Biochemist: What surface of the target does the binder cover?

Structural biologist: A patch of beta strands and adjoining loops on a DUF1508 domain-containing protein, mixing charged and hydrophobic side chains. The structures are computed rather than measured, and each mutation's effect is inferred from the modelled interface.

Biochemist: The target sequence is: MPKFEVYLDRIGEYRFRLRARNGQIIAVSQGYKSKEGCMKGIESVKTNAPIARIVEIEEEHEEEAEAVT

The binder, a nanobody numbered sequentially along its chain, starts as: QVQLVESGGGLVQAGGSLRLSCAASGSVSSIDIMGWYRQAPGKERELVAAIDTGSGNTYYADSVKGRFTISRDNAKNTVYLQMNSLKPEDTAVYYCAAHNELRDRDYWGQGTQVTVSS

Each variant is made from the template, the best design so far. First is p.Leu102Arg in CDR3, where the leucine has no reliable contacts because the starting design lacks a convincing pose. Is predicted binding tighter, looser or the same?

Structural biologist: Looser. The placement remains uncertain, so no contact explains the decline.

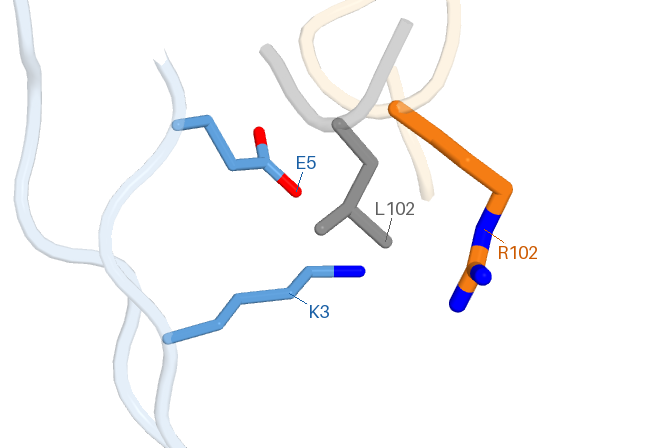
Binder mutation p.Leu102Arg with target Lys3 and Glu5, the old binder overlaid on the new pose; close-ups show old side chains gray, new ones orange and target residues blue. Only one of the repeated predictions is pictured each time, with dashes for its possible hydrogen bonds; the text counts only contacts that most of the models share.

Biochemist: Does p.Leu102Phe, at that same unplaced leucine, improve predicted binding?

Structural biologist: No, it is about level. The nanobody still has no dependable pose, so this says little about aromatic rings here.

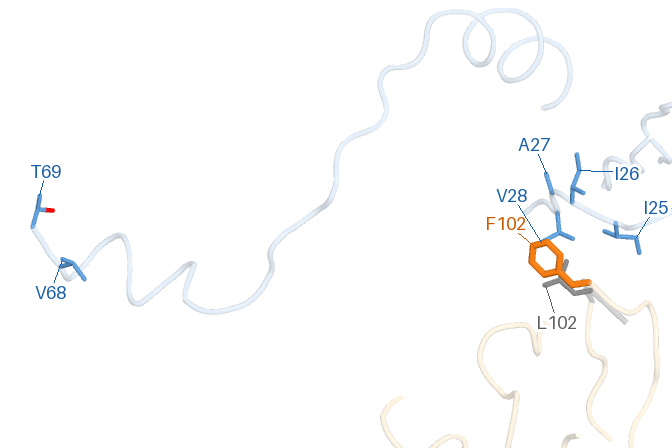
Binder mutation p.Leu102Phe with target Ile25, Ile26, Ala27 and Val28.

Biochemist: Next are p.Ala50Gly in CDR2 and p.Asn100Glu in CDR3, neither position having known partners. Do they strengthen predicted binding?

Structural biologist: Yes, greatly, and this becomes the template. A credible pose appears, with binder Gly50 grazing target Ile11 and binder Glu100 making no lasting contact. Losing a methyl group may make room, or the glutamate may influence its loop, but neither can be credited alone.

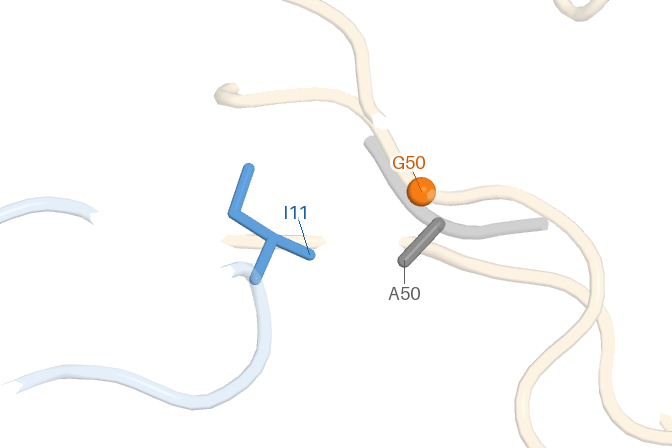
Binder mutation p.Ala50Gly with target Ile11.

Biochemist: In CDR1, Asp32 just brushes target Arg15. What is the predicted verdict on p.Asp32Glu?

Structural biologist: Much the same, so the template stays. The glutamate skims target Arg15 and Val28, and binder Glu101 gains a salt bridge to target Arg10. This position seems peripheral enough to accept either acid.

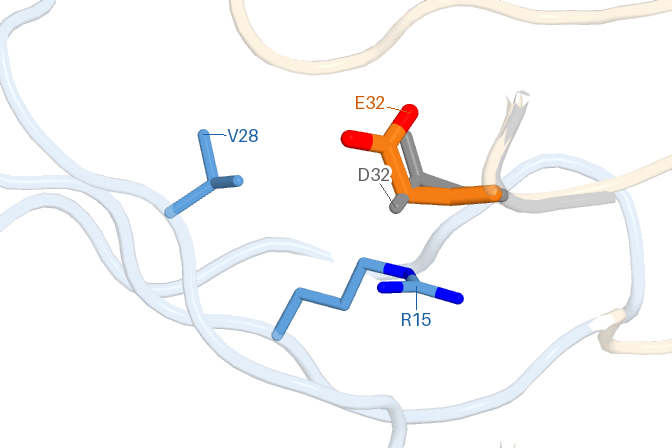
Binder mutation p.Asp32Glu with target Arg15 and Val28.

Biochemist: CDR2's Asn57 hydrogen-bonds to target Glu13 and rests against target Lys33. Is p.Asn57Asp a predicted improvement?

Structural biologist: No, a large regression, and the pose becomes unreliable. Aspartate probably hurts by replacing a hydrogen-bond donor with a negative charge beside target Glu13.

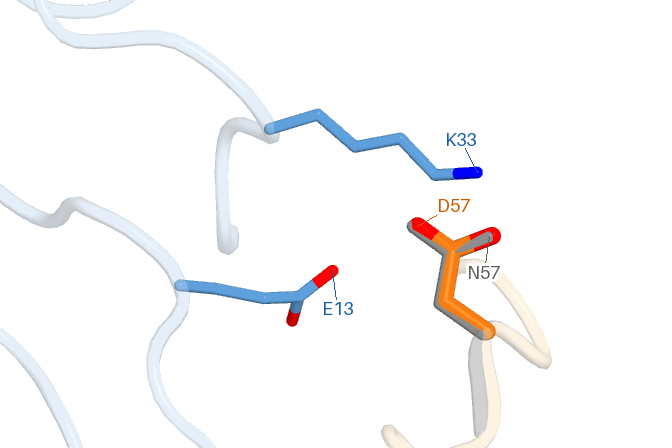
Binder mutation p.Asn57Asp overlaid on the template's pose, with target Glu13 and Lys33.

Biochemist: CDR2's Gly54 has no persistent contact, while CDR3's His99 lies against target Arg10. Is p.Gly54Ala with p.His99Asp expected to bind more strongly?

Structural biologist: No, it roughly matches the template, which stays. Binder Ala54 grazes target Gln30. Binder Asp99 keeps the packing on target Arg10 and adds a salt bridge, while framework Tyr37 packs and hydrogen-bonds there too. These additions bring no net gain, though the two mutations could offset each other.

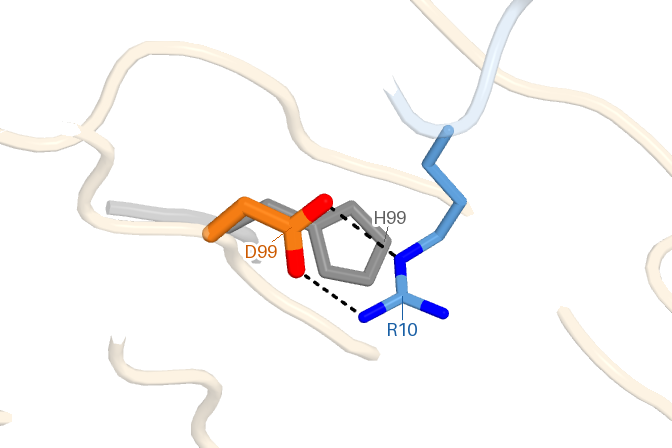
Binder mutation p.His99Asp with target Arg10.

Biochemist: Binder Gly50 lightly touches target Ile11. Is p.Gly50Pro modelled as tighter, looser or unchanged?

Structural biologist: Far looser, with no trustworthy pose. Proline adds bulk, restricts the backbone and removes its amide hydrogen, any of which could disturb this part of the nanobody.

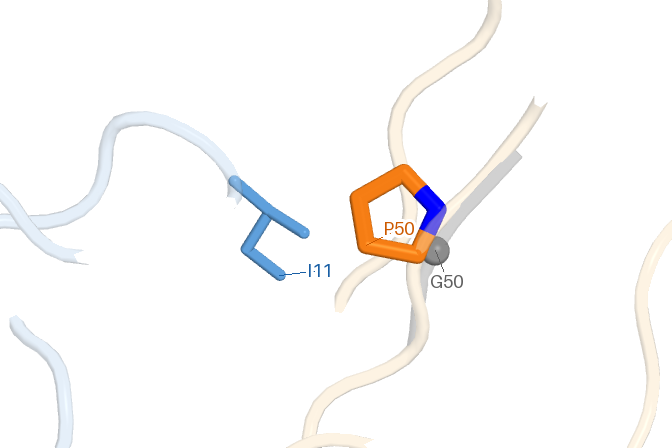
Binder mutation p.Gly50Pro overlaid on the template's pose, with target Ile11.

Biochemist: Back to binder His99, which leans on target Arg10. Does p.His99Arg improve the prediction?

Structural biologist: Yes, and it is carried forward. The arginine still packs against target Arg10, despite sitting near the positive charges of both that residue and target Arg17. Binder Asn57 loses its packing on target Lys33. Arginines can stack on one another, but the contacts don't really explain the gain.

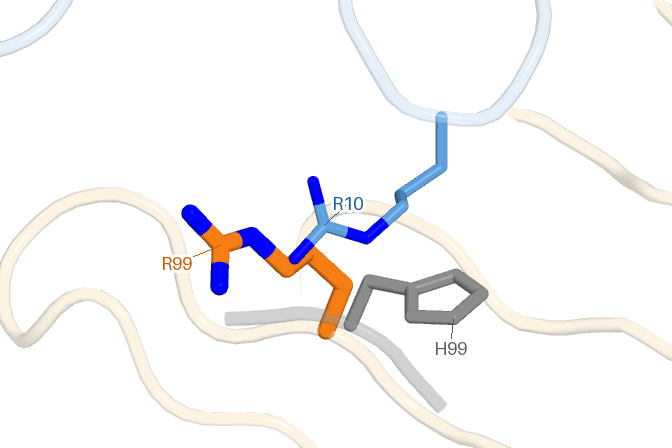
Binder mutation p.His99Arg with target Arg10.

Biochemist: Binder Leu102 now sits against target Ile25, Ala27 and Val28. Does p.Leu102Gln give stronger predicted binding?

Structural biologist: No, it weakens sharply, and the pose is no longer dependable. Those three target residues form a hydrophobic patch, which probably cannot satisfy a polar amide.

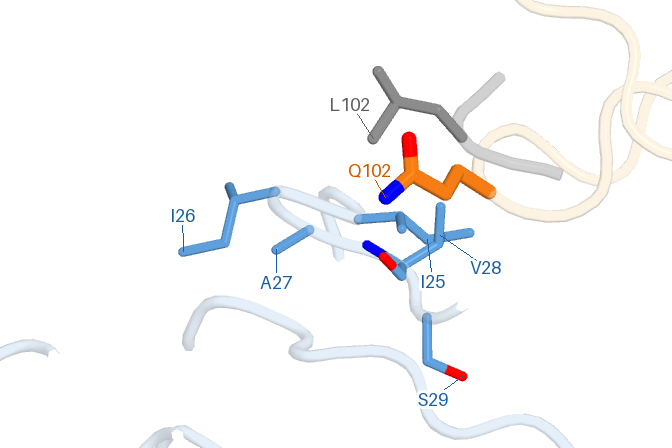
Binder mutation p.Leu102Gln overlaid on the template's pose, with target Ile25 through Ser29.

Biochemist: CDR2's Asp52 forms a salt bridge with target Arg15 but lies near target Asp9 and Glu13. What is the modelled verdict on p.Asp52Asn?

Structural biologist: Tighter, making this the template. The asparagine hydrogen-bonds to target Glu13, while binder Asn57 stops packing against that residue but keeps its own hydrogen bond. Relieving repulsion from two acids and adding a donor apparently outweighs the lost salt bridge.

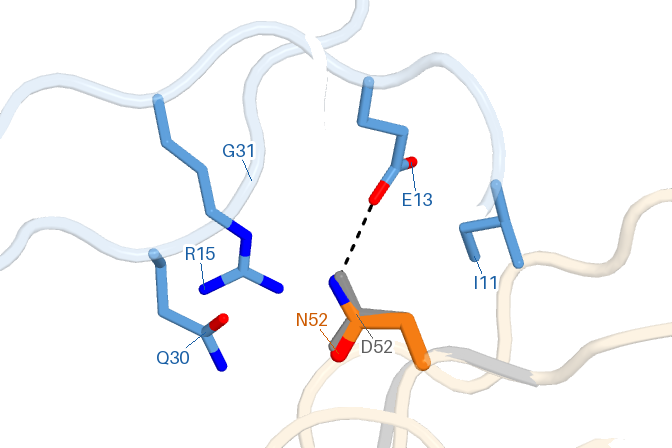
Binder mutation p.Asp52Asn with target Ile11, Glu13, Arg15, Gln30 and Gly31.

Biochemist: Ser55, also in CDR2, has no steady partner. Does p.Ser55Tyr represent a predicted improvement?

Structural biologist: No, a major setback. The tyrosine only grazes target Gly31, and binder Asn57 packs against target Glu13 again. The loop may prefer a small residue, but these contacts don't account for the loss.

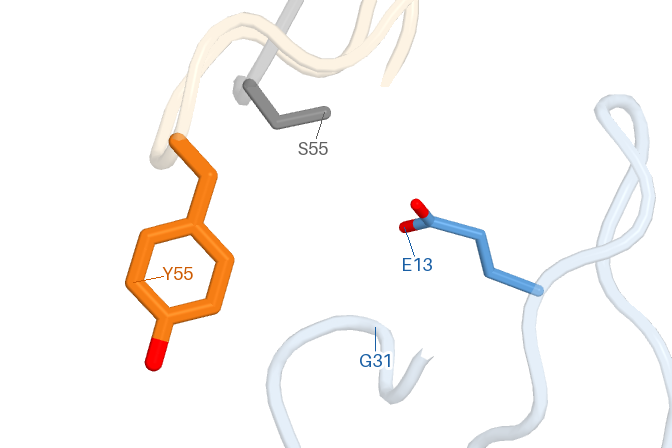
Binder mutation p.Ser55Tyr with target Glu13 and Gly31.

Biochemist: Consider binder Leu102 again, covering target Ile25, Ala27 and Val28. Is p.Leu102Pro expected to strengthen binding?

Structural biologist: No, it is much weaker, with no settled placement. Proline is nonpolar, but it probably lacks leucine's reach and may bend CDR3 away from the patch.

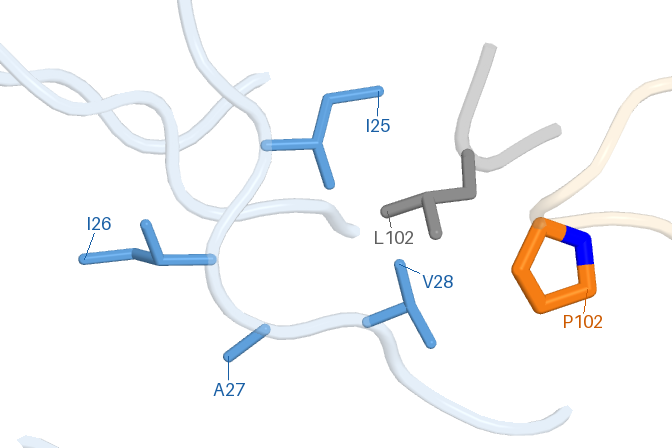
Binder mutation p.Leu102Pro with target Ile25, Ile26, Ala27 and Val28.

Biochemist: Binder Arg99 packs against target Arg10, close to target Arg17. With p.Arg99Asp, is the prediction tighter, looser or the same?

Structural biologist: Much looser. The aspartate packs against target Arg10 and forms a salt bridge, binder Tyr37 packs there too, and binder Glu101 is no longer near target Asp9. All that looks favorable, so the contacts leave the drop unexplained. Simple charge pairing is a poor guide here.

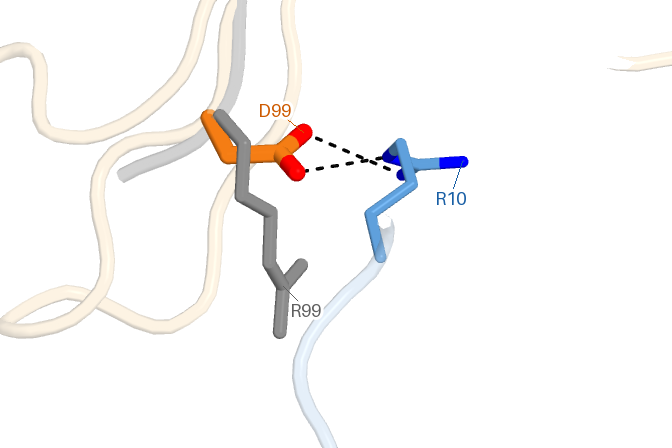
Binder mutation p.Arg99Asp with target Arg10, the old binder overlaid on the new pose.

Biochemist: Now p.Ser55Asn with p.Arg99His, replacing the contact-free serine and the arginine lying on target Arg10. Does predicted binding improve?

Structural biologist: No, it falls steeply. Binder Asn55 brushes target Glu13, Gln30 and Gly31, and binder His99 packs and hydrogen-bonds with target Arg10. Binder Asn52 gains a hydrogen bond to target Gln30, and binder Asn57 packs on target Glu13. Undoing the earlier histidine-to-arginine gain plausibly contributes, but the blame can't be divided.

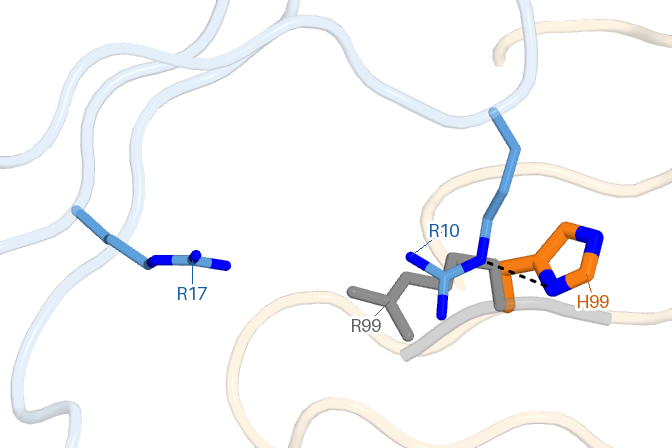
Binder mutation p.Arg99His with target Arg10 and Arg17.

Biochemist: CDR3's Asp106 makes a salt bridge to target Arg10. Does p.Asp106Asn bring stronger computed binding?

Structural biologist: No, far weaker. The asparagine holds no steady contact, the pose shifts, and binder Glu101 leaves the vicinity of target Asp9. The salt bridge probably anchors the nanobody, a job the neutral amide cannot do.

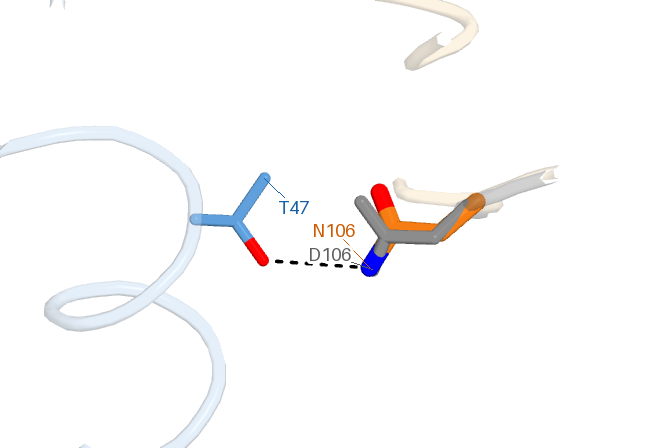
Binder mutation p.Asp106Asn with target Thr47, the old binder overlaid on the new pose.

Biochemist: Binder Asn57 hydrogen-bonds to target Glu13, and binder Asp106 pairs with target Arg10. What is the predicted verdict on p.Asn57Leu plus p.Asp106Glu?

Structural biologist: Looser. Binder Leu57 lies against target Glu13 and Lys33 without the hydrogen bond, while binder Glu106 preserves the salt bridge. The missing bond is a plausible cause, though the longer acid could also fit less well.

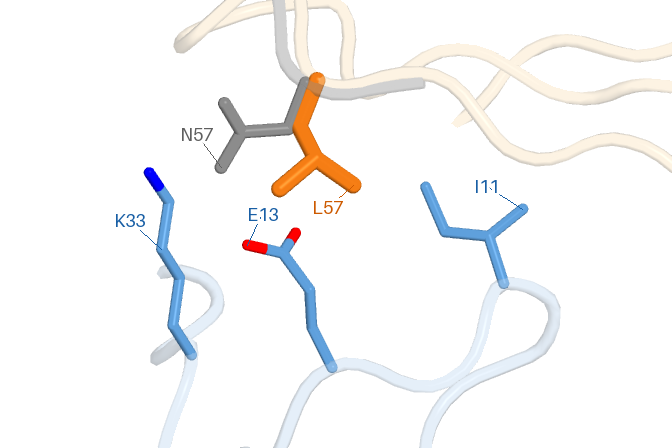
Binder mutation p.Asn57Leu with target Ile11, Glu13 and Lys33.

Biochemist: CDR1's Ile33 packs against target Asp9 and Ile11. CDR3's Glu101 hydrogen-bonds to target Tyr7, forms a salt bridge with target Arg15, packs against both and target Val28, and sits near target Asp9. Is p.Ile33Glu with p.Glu101Arg a predicted improvement?

Structural biologist: No, a severe regression, leaving no reliable pose. One mutation would put an acid beside target Asp9 and the other a positive charge beside target Arg15. Either could be responsible.

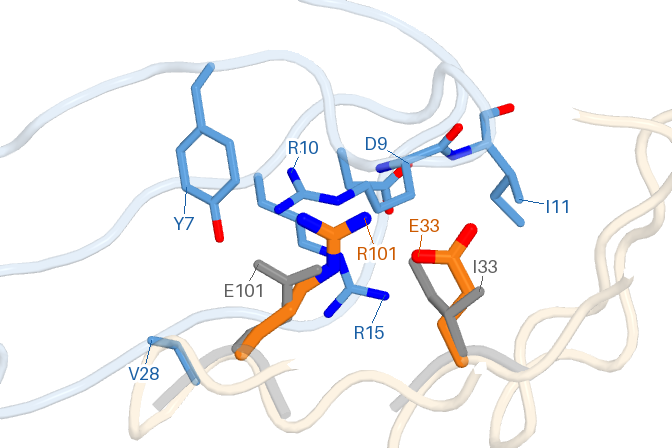
Binder mutations p.Ile33Glu and p.Glu101Arg overlaid on the template's pose, with target Tyr7, Asp9, Ile11, Arg15 and Val28.

Biochemist: Binder Arg99 still rests on target Arg10, amid positive charge. Is p.Arg99Gln expected to bind more strongly?

Structural biologist: No, much more weakly. Glutamine packs and hydrogen-bonds with target Arg10, and binder Asn57 regains its packing on target Lys33. However, binder Glu101 loses packing on target Tyr7, as does binder Leu102 on target Ile25. Arginine may help position the rest of CDR3, though that remains an inference.

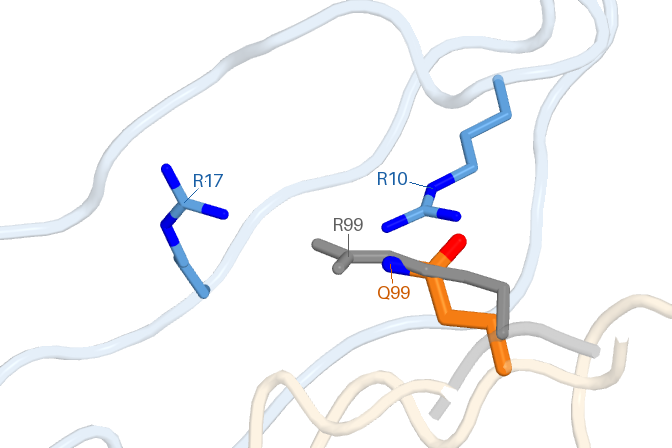
Binder mutation p.Arg99Gln with target Arg10 and Arg17.

Biochemist: Binder Ile33 contacts target Asp9 and Ile11. Is p.Ile33Thr predicted to be tighter, looser or the same?

Structural biologist: About the same, so the template stands. Threonine retains the packing on target Ile11 but not Asp9, suggesting that a smaller branched side chain suffices.

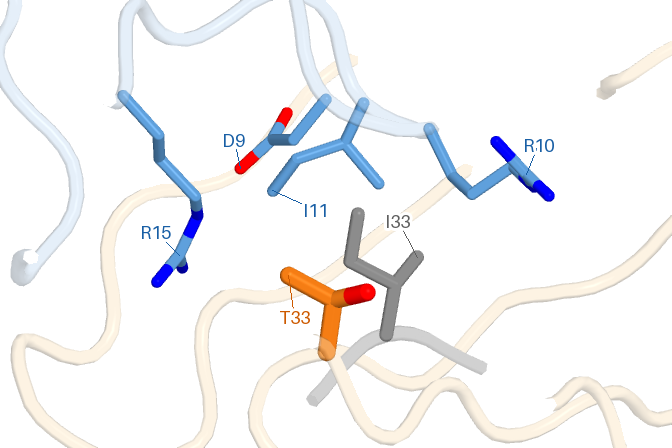
Binder mutation p.Ile33Thr with target Asp9, Arg10, Ile11 and Arg15.

Biochemist: Which design is best overall?

Structural biologist: The one carrying p.Ala50Gly, p.Asp52Asn, p.His99Arg and p.Asn100Glu. It has a confidently modelled interface and far better predicted binding than the start. Its sequence is: QVQLVESGGGLVQAGGSLRLSCAASGSVSSIDIMGWYRQAPGKERELVAGINTGSGNTYYADSVKGRFTISRDNAKNTVYLQMNSLKPEDTAVYYCAAREELRDRDYWGQGTQVTVSS

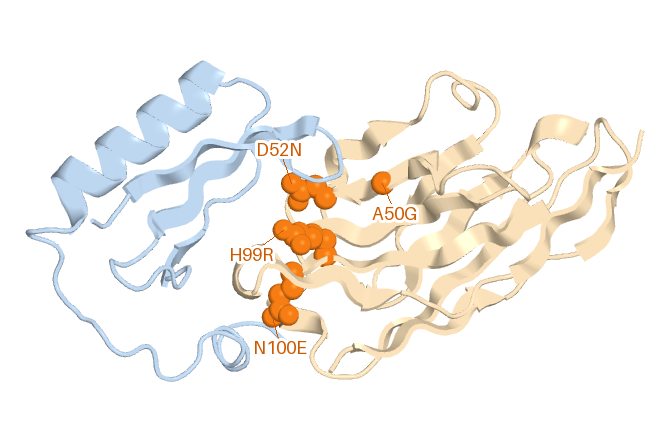
The whole final complex, with the target pale blue, the binder pale orange and side chains that differ from the start as orange spheres.

Biochemist: So what does this target want from a binder?

Structural biologist: The predictions favor hydrophobic cover at two spots: binder Leu102 over target Ile25, Ala27 and Val28, and binder Ile33, Leu47 and Tyr59 around target Ile11, with threonine acceptable at 33. Target Glu13 is best met by neutral hydrogen-bond donors, asparagines at binder positions 52 and 57. Target Arg10 favors an acid at binder position 106 and, less intuitively, arginine at 99. Binder Glu101 engages target Tyr7 and Arg15, though it is never changed alone. Binder Gly50 and Glu100 are worth keeping together, since the pose arrives with them.

The predictions argue against acids at binder positions 52 and 57, proline at 50, tyrosine at 55, glutamine or proline at 102, and neutralizing 106. An extra salt bridge or hydrogen bond is not in itself a sign of stronger predicted binding.